# Mutating a nanobody against a Clostridioides difficile endonuclease

The target is an endonuclease from Clostridioides difficile.

Target sequence: MYFTYIIRCKDDSLYTGYTSNIVRRMNEHKLGINSKYTRAKGFEKLEVYFVTNTKSNAMKLEYYIKKLTRNKKLSIIKTQVYL

Starting nanobody, numbered sequentially along the chain: QVQLVESGGGLVQAGGSLRLSCAASGNIGLLSTVGWYRQTPGSQRELVATIDYEGGRFAGNTNYVDSVKGRFTISGDNAKNTVYLQMSSLKPEDTAVYYCNLRLNYKIRGRQYDYWGQGTQVTVSS

A model of the two together, with the target as the first chain:
């Protein structure tokens, strides 16, 4: 079971990642551990996450989400039902 | 919401051809599988063919049930968000209601999302 996620940082930027353990990874982001991005920007909240059965699909989701414009990422966050 | 509308069914003689269309409205996801299923009265829906959708494009990954290989072709039109099933060399046993399905290849907040069309009747006479 794998997770692809979007977090919001304190500077209002959005960060996309994937993990096998969403609870551990959110705690790492909160503490600024193992992420230069959230250490620099500050973790604010987990906005949305997606669950896949394979690591490959989690990585594909991360890849395609990272290519989206900010407005499309905000739309995903707002709707929480559609991508 | 995603809505799927099938079209292109009808009555055709054995050996003939039909092209089914499945038009998707709305966002069909970032990783999805679109498929055609068929069902006869008293039976469960059976897979016919699938095509993968990745990052806004129908990918080249397709799968077919053995009974239709070489006769049916699934394809997608990215501009129209439409999936086709080209059916050739039709046989009476291909008679069924054909349904389009879209499945997201991920769960959102613990929920699996599947969408089905209304179905289109295909009748193959001898």
């Amino acid at each position: 079971m794998y997770f692809t996620y979007i977090i919001r940082c304190k500077d209002d930027s959005l960060y996309t990642g994937y993990t096998s353990n969403i609870v551990r990874r959110m705690n790492e982001h909160k503490l600024g551990i193992n992420s230069k991005y959230t250490r620099a920007k500050g973790f604010e909240k987990l906005e949305v996450y997606f669950v896949t059965n394979t690591k490959s699909n989690a990585m594909k989701l991360e890849y395609y989400i990272k290519k989206l414009t900010r407005n499309k990422k905000l739309s995903i966050i707002k709707t929480q039902v559609y991508l | 919401q995603v809505q799927l509308v099938e079209s292109g069914g009808g009555l055709v003689q054995a050996g003939g051809s039909l092209r089914l269309s499945c038009a998707a409205s709305g966002n069909i996801g970032l990783l999805s599988t679109v498929g055609w299923y068929r069902q006869t009265p008293g039976s469960q829906r059976e897979l016919v063919a699938t095509i993968d959708y990745e990052g806004g494009r129908f990918a080249g990954n397709t799968n077919y049930v053995d009974s239709v290989k070489g006769r049916f072709t699934i394809s997608g039109d990215n501009a129209k968000n439409t999936v086709y099933l080209q059916m050739s060399s039709l046989k009476p046993e291909d008679t069924a209601v054909y349904y389009c399905n879209l499945r997201l290849n991920y769960k959102i907040r613990g929920r699996q999302y599947d969408y089905w069309g209304q179905g289109t009747q295909v009748t193959v006479s001898s």

All structures here are computer models, and effects on binding are predicted from them rather than measured.

## N105D

The CDR3 mutation N105D leaves predicted affinity about level with the starting nanobody, which remains the reference for comparison. Asparagine and aspartate are similar in shape, and each only grazes target Thr52 and Asn57, so the added charge probably has little to act on. Binder Tyr106 picks up a contact with target Tyr82, to no evident benefit.

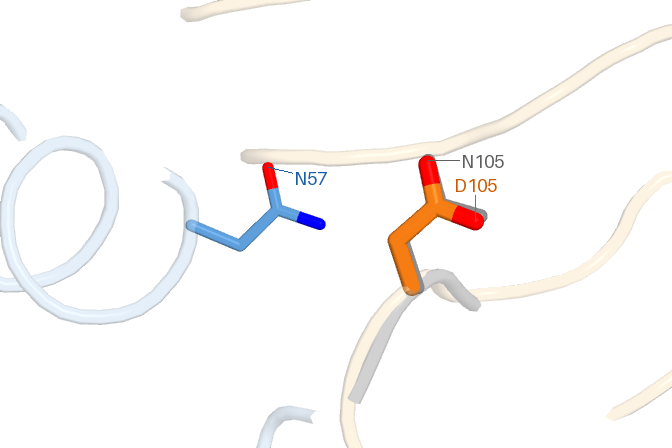
N105D beside target Asn57, with the old side chain in gray, the new one in orange and the target in blue. Only one of the repeated predictions is pictured each time, with dashes for its possible hydrogen bonds; the description keeps to bonds found in a majority of the models.

## E54F+N105Q+Y106F

Combining E54F in CDR2 with N105Q+Y106F in CDR3 gives a predicted loss. Binder Glu54 forms a salt bridge with target Lys60 and a hydrogen bond with target Tyr64; phenylalanine can make neither and rests against target Lys60 and Tyr63. Binder Leu31 also loses touch with Tyr64. In CDR3, Gln105 stays peripheral and Phe106 still meets target Phe50 and Leu61. The lost polar bonds are the likeliest cause, though E54F is not tested alone.

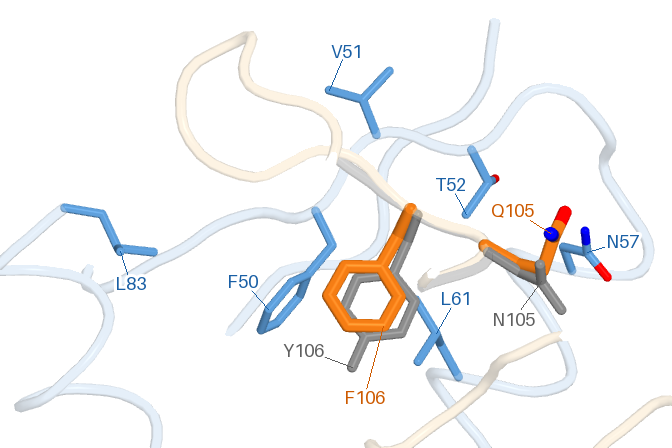
Y106F and N105Q near target Phe50, Val51, Thr52, Asn57 and Leu61.

## Y113F

Y113F, which removes a hydroxyl group from CDR3, scores about even with the reference. The tyrosine lies against target Val81, whereas the phenylalanine makes no lasting contact. That interaction appears to contribute little, and the mutation is not kept.

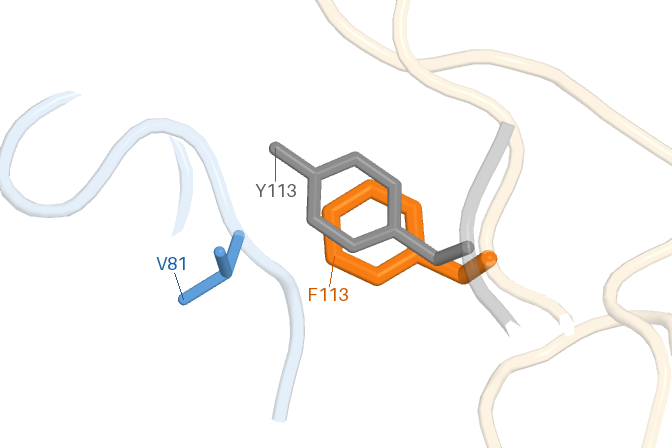
Y113F with target Val81.

## L30T+L31Y+E54D

Predicted affinity falls steeply with L30T+L31Y+E54D, and the mutant cannot be placed reliably on the target. In the reference's CDR1, Leu30 nestles among target Leu61, Tyr64, Ile65 and Leu83, while Leu31 lies along the target helix at Asn57, Lys60, Leu61 and Tyr64. Threonine offers less nonpolar surface, tyrosine needs more room, and aspartate shortens the reach toward Lys60. Any of these could contribute.

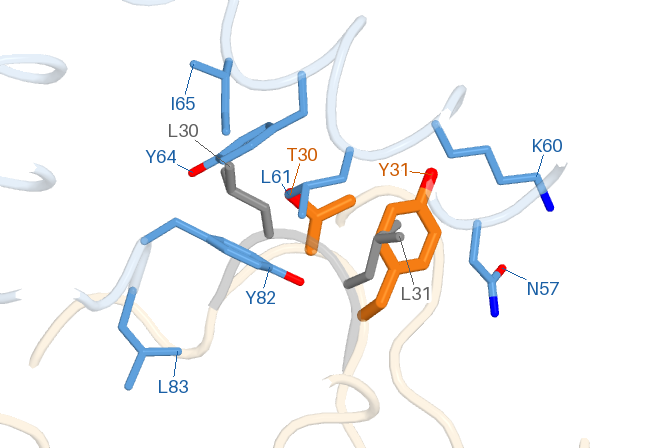
L31Y and L30T among target Asn57, Lys60, Leu61, Tyr64, Ile65 and Leu83.

## K107Y

K107Y in CDR3 brings a predicted gain and becomes the reference. Binder Lys107 meets the target strand through a main-chain hydrogen bond with Val51. Tyrosine preserves that bond and also lays its side chain against the valine. Covering this nonpolar surface plausibly accounts for the improvement.

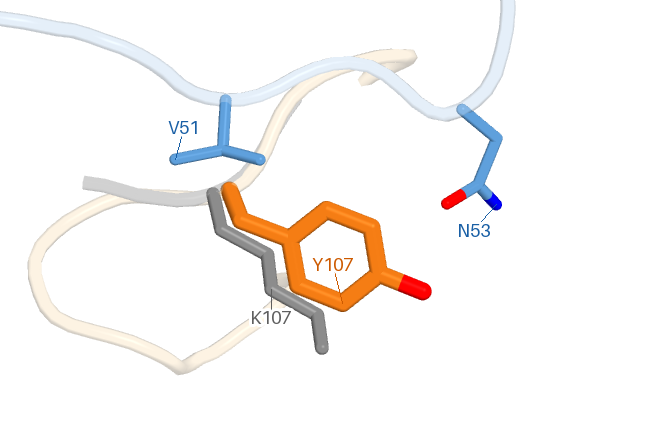
K107Y beside target Val51 and Asn53.

## L31F+G55P+Y107G

The mutant L31F+G55P+Y107G scores far below the reference, and its binding mode is uncertain. Phenylalanine puts a broad ring where binder Leu31 fits against target Asn57, Lys60 and Leu61. Proline constrains CDR2 where Gly55 skims target Tyr64. Glycine at 107 removes the ring covering target Val51 and makes the backbone more flexible. The separate effects cannot be untangled.

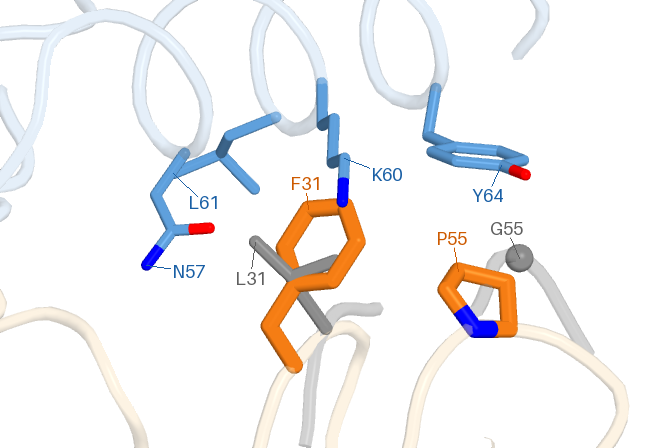
L31F and G55P with target Asn57, Lys60, Leu61 and Tyr64.

## R109K

Predicted affinity holds steady with R109K in CDR3, so the reference stands. Arginine only brushes target Gln80 and Val81, while lysine, also positively charged, settles against Gln80 and hydrogen-bonds to it. A new hydrogen bond need not pay, perhaps because it merely replaces bonds to water.

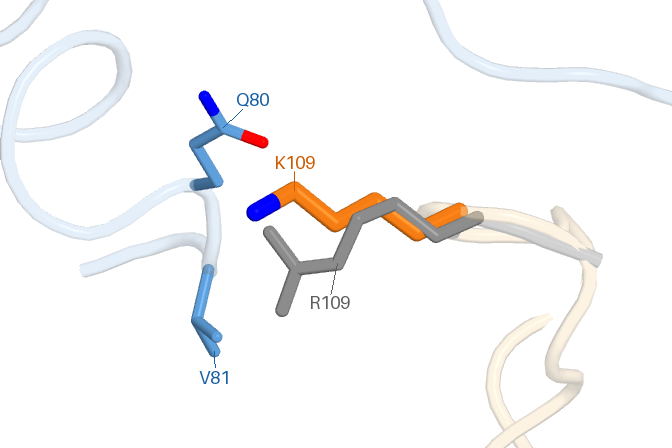
R109K near target Gln80 and Val81.

## L30F+E54V+Y106D

A large predicted loss follows L30F+E54V+Y106D, with no dependable model of the complex. Phenylalanine may crowd the space binder Leu30 fills beside target Leu61 and Ile65. Valine cannot keep the salt bridge to target Lys60. Aspartate puts a charge where binder Tyr106 meets target Phe50, Leu61 and Tyr82, a largely nonpolar surface. Each is a plausible liability.

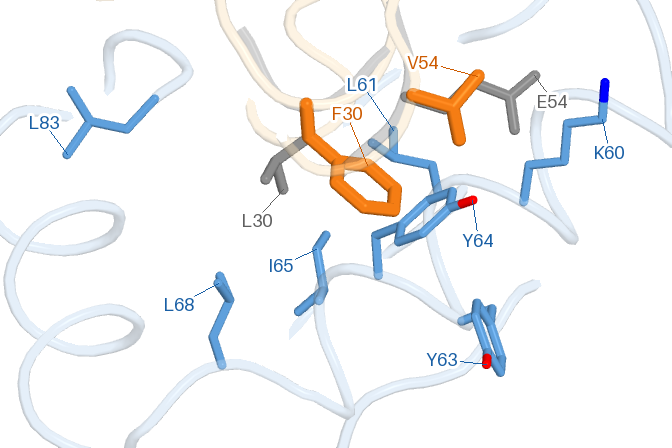
L30F and E54V, laid onto the earlier design's pose, near target Lys60, Leu61, Tyr64 and Ile65.

## L31E

On its own, L31E makes predicted affinity fall sharply and leaves the nanobody without a convincing placement. Binder Leu31 contacts target Asn57, Lys60 and Leu61. Although the lysine might seem a good partner for glutamate, the site apparently needs nonpolar packing, and burying a carboxylate is costly. Here the effect can be assigned to a single position.

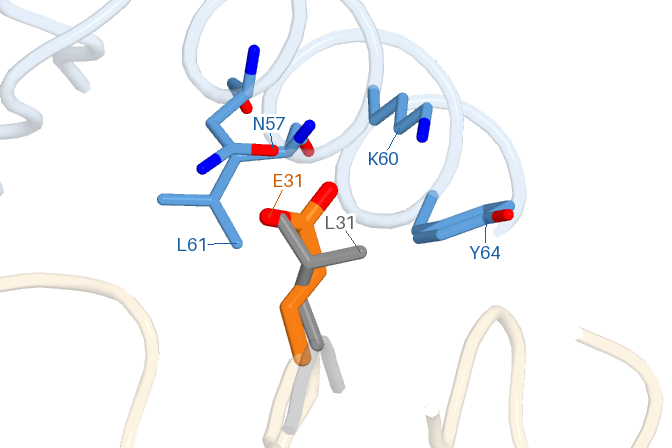
L31E beside target Asn57, Lys60, Leu61 and Tyr64.

## N105S

N105S makes no appreciable difference to predicted affinity and is set aside. The smaller serine, like asparagine, has only glancing contact with target Thr52 and Asn57. Together with N105D, this suggests that binder position 105 accepts various small polar side chains.

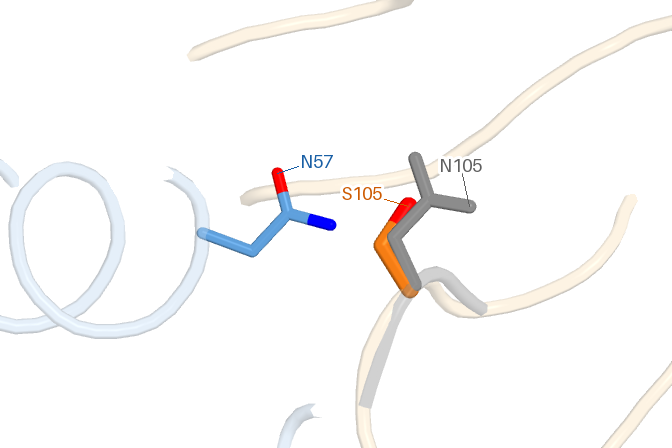
N105S with target Asn57.

## G29A+L31I+Y106R

With G29A+L31I+Y106R the predicted loss is large, and no trustworthy complex emerges. Alanine adds a methyl group where binder Gly29 passes close to target Tyr82 and Leu83. Isoleucine keeps position 31 nonpolar but changes its branching against the target helix. Arginine replaces the ring beside target Phe50, Leu61 and Tyr82 with a flexible, charged chain. Shape, charge or both may be responsible.

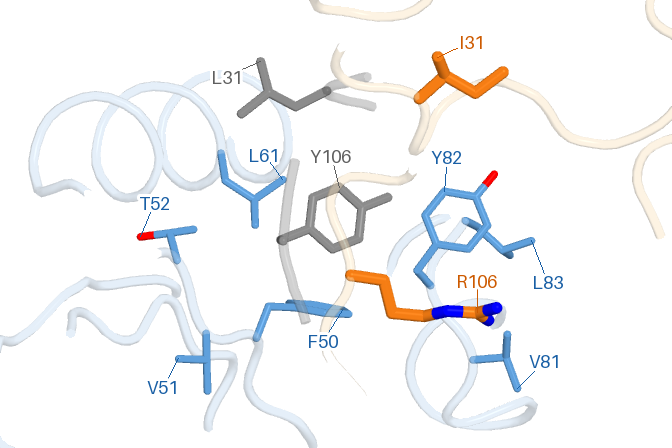
Y106R and L31I, superimposed on the earlier design's pose, with target Phe50, Leu61, Tyr82 and Leu83.

## I108V

The CDR3 mutant I108V roughly ties with the reference, which keeps its isoleucine. Valine is one carbon smaller but still reaches target Phe50 and Val81. Either branched, nonpolar side chain seems adequate for this patch.

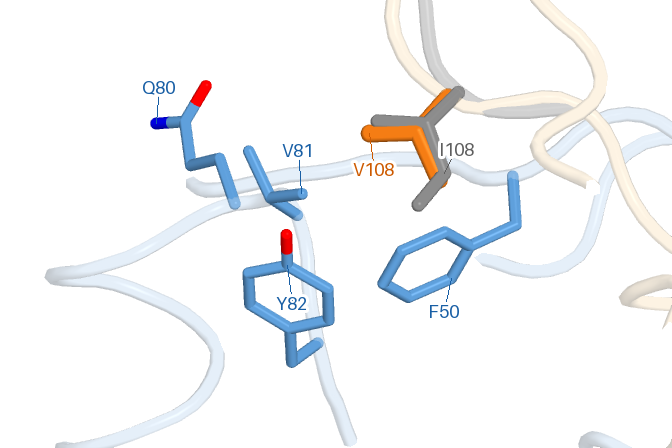
I108V among target Phe50, Gln80, Val81 and Tyr82.

## N27Q+L30E+Y107N

N27Q+L30E+Y107N scores far below the reference. In CDR1, Gln27 trades packing against target Tyr82 and Leu83 for a backbone hydrogen bond with Tyr82, and Glu30 leaves target Leu61 and Ile65 for Tyr64, which binder Glu54 no longer touches. Binder Asn107 retains both the bond and the packing with target Val51.

New contacts fail to compensate: binder Gln1 meets target Tyr82, and binder Tyr106 and Arg109 hydrogen-bond to the target backbone at Leu83 and Glu47, respectively. Lost hydrophobic packing at position 30 is a reasonable suspect, though it is not isolated.

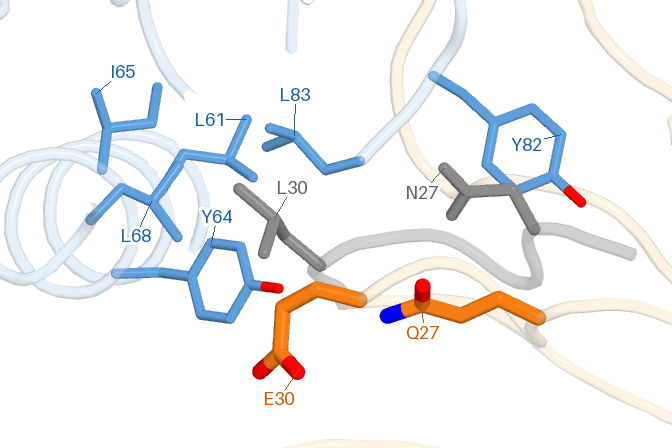
L30E and N27Q near target Leu61, Tyr64, Ile65, Tyr82 and Leu83.

## G55T+L104I+Y106W

Predicted affinity falls a long way with G55T+L104I+Y106W, and the nanobody's position is unresolved. Tryptophan may be too large for the space binder Tyr106 occupies beside target Phe50, Leu61 and Tyr82. Binder Gly55 has only slight contact with target Tyr64, and binder Leu104 has no persistent partner, so their replacements might act through loop shape instead.

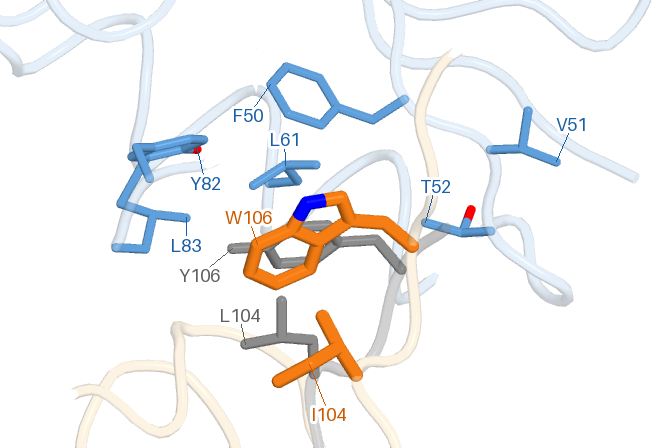
Y106W and L104I with target Phe50, Leu61, Tyr82 and Leu83.

## I108Y

I108Y produces a predicted loss. Tyrosine keeps the contact with target Phe50, gives up Val81, reaches Val48 and Gln80, and hydrogen-bonds to the Gln80 backbone. These contacts do not by themselves explain the result. Since valine is tolerated, the site may simply suit a compact aliphatic group better than a large ring.

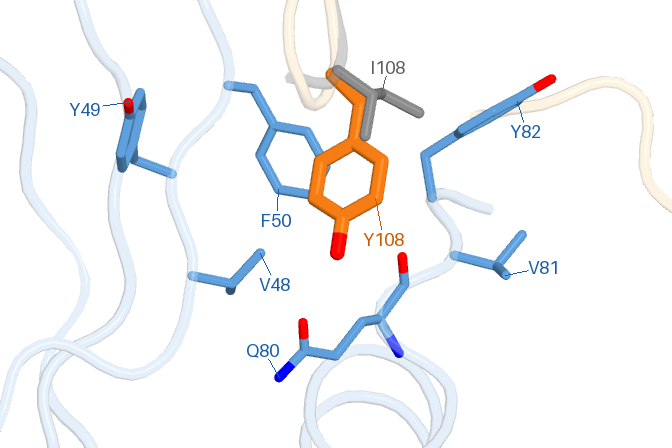
I108Y among target Val48, Phe50, Gln80 and Val81.

## R109K+Q112E+Y113S

Predicted affinity rises with the CDR3 mutations R109K+Q112E+Y113S, which join K107Y in the reference. Binder Lys109 only grazes target Gln80, and positions 112 and 113 have no stable target contact before or after. Binder Ile108, however, now reaches target Val48. A shift in the loop or the more negative net charge might help. R109K alone is neutral, and no single mutation can be credited.

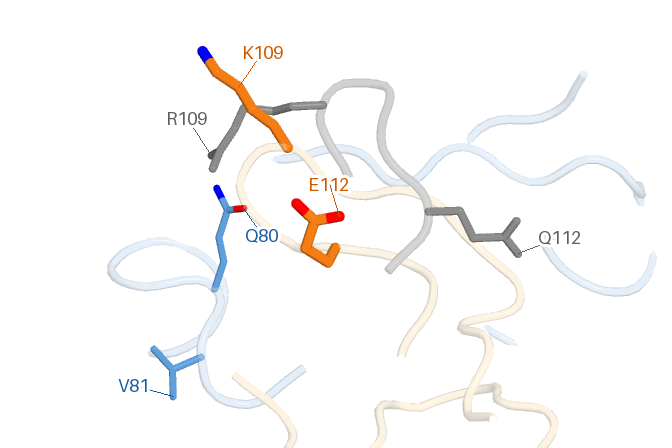
R109K and Q112E near target Gln80 and Val81.

## L31E in the updated reference

Repeated in this background, L31E again causes a large predicted loss, with no credible bound arrangement. The leucine it replaces lies against target Asn57, Lys60, Leu61 and Tyr64. The altered CDR3 evidently cannot make up for a charged residue at this spot on the helix.

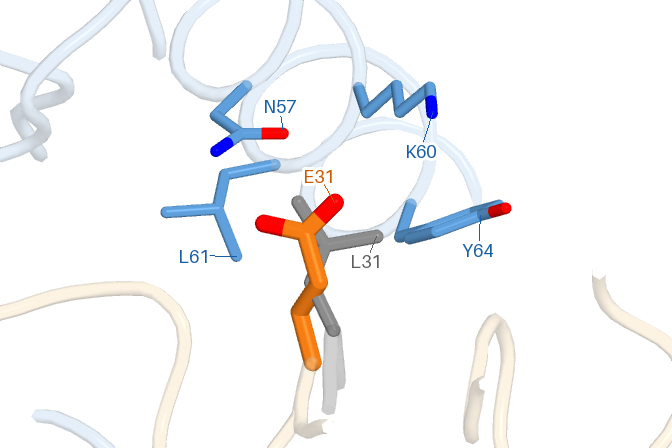
L31E with target Asn57, Lys60, Leu61 and Tyr64.

## S32A

S32A in CDR1 scores above the reference and is carried forward. Neither serine nor alanine makes sustained contact with the target, so the contacts offer no explanation. Removing the hydroxyl might favor a loop shape that presents the neighboring Leu30 and Leu31 well, but this is conjecture.

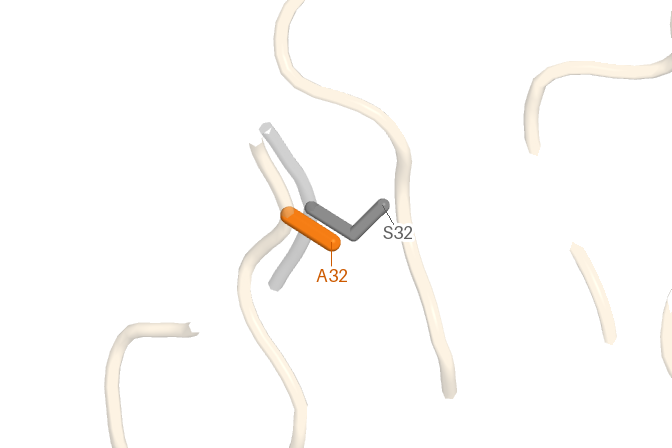
S32A, with no target residue close enough to be drawn.

## Y107H

Y107H leaves predicted affinity essentially unchanged, and tyrosine is retained. Histidine keeps the main-chain hydrogen bond with target Val51 but loses the side-chain packing. This tempers the reading of K107Y: packing against Val51 may not be the whole explanation, and replacing a flexible, charged lysine with a ring could matter too.

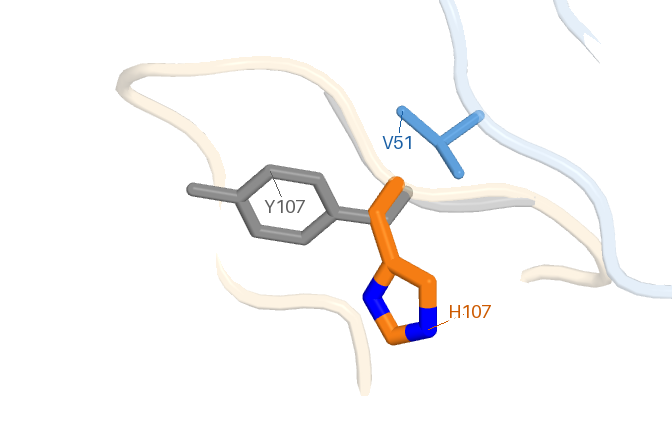
Y107H beside target Val51.

## S32A+K107Y+R109K+Q112E+Y113S

The best design overall carries S32A+K107Y+R109K+Q112E+Y113S. Its predicted affinity is far above that of the starting nanobody, and its interface is modelled with confidence.

Final sequence: QVQLVESGGGLVQAGGSLRLSCAASGNIGLLATVGWYRQTPGSQRELVATIDYEGGRFAGNTNYVDSVKGRFTISGDNAKNTVYLQMSSLKPEDTAVYYCNLRLNYYIKGRESDYWGQGTQVTVSS

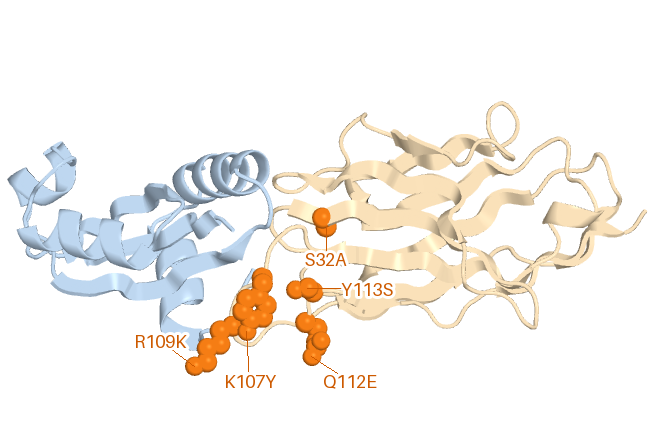
The whole final complex, with the target in pale blue, the binder in pale orange and the side chains that differ from the start as orange spheres.

## What this target wants from a binder

Along the target helix, the predictions favor leucines at binder positions 30 and 31. Leu30 covers target Leu61, Ile65 and the loop residue Leu83, while Leu31 fits against target Asn57, Lys60, Leu61 and Tyr64. Beside them, binder Glu54 supplies a salt bridge to Lys60 and a hydrogen bond to Tyr64. The evidence is most direct for position 31, since 30 and 54 change only in combinations.

Along the target strand, the predictions favor a compact nonpolar residue at binder position 108, against target Val48 and Phe50, and tyrosine or histidine at 107, with its backbone bonded to target Val51. Binder Tyr106 spans target Phe50 and Leu61 and hydrogen-bonds to the backbone of Leu83, which binder Arg111 also touches. Every mutant replacing Tyr106 scores lower, though each carries other mutations.

Binder positions 105, 109 and 113 are more forgiving, and residues without direct contact, such as Ala32, can still bring a predicted gain. The predictions disfavor glutamate at 31 and a bulky ring at 108 and, less certainly, charge at 30 or 106 and loss of the glutamate at 54.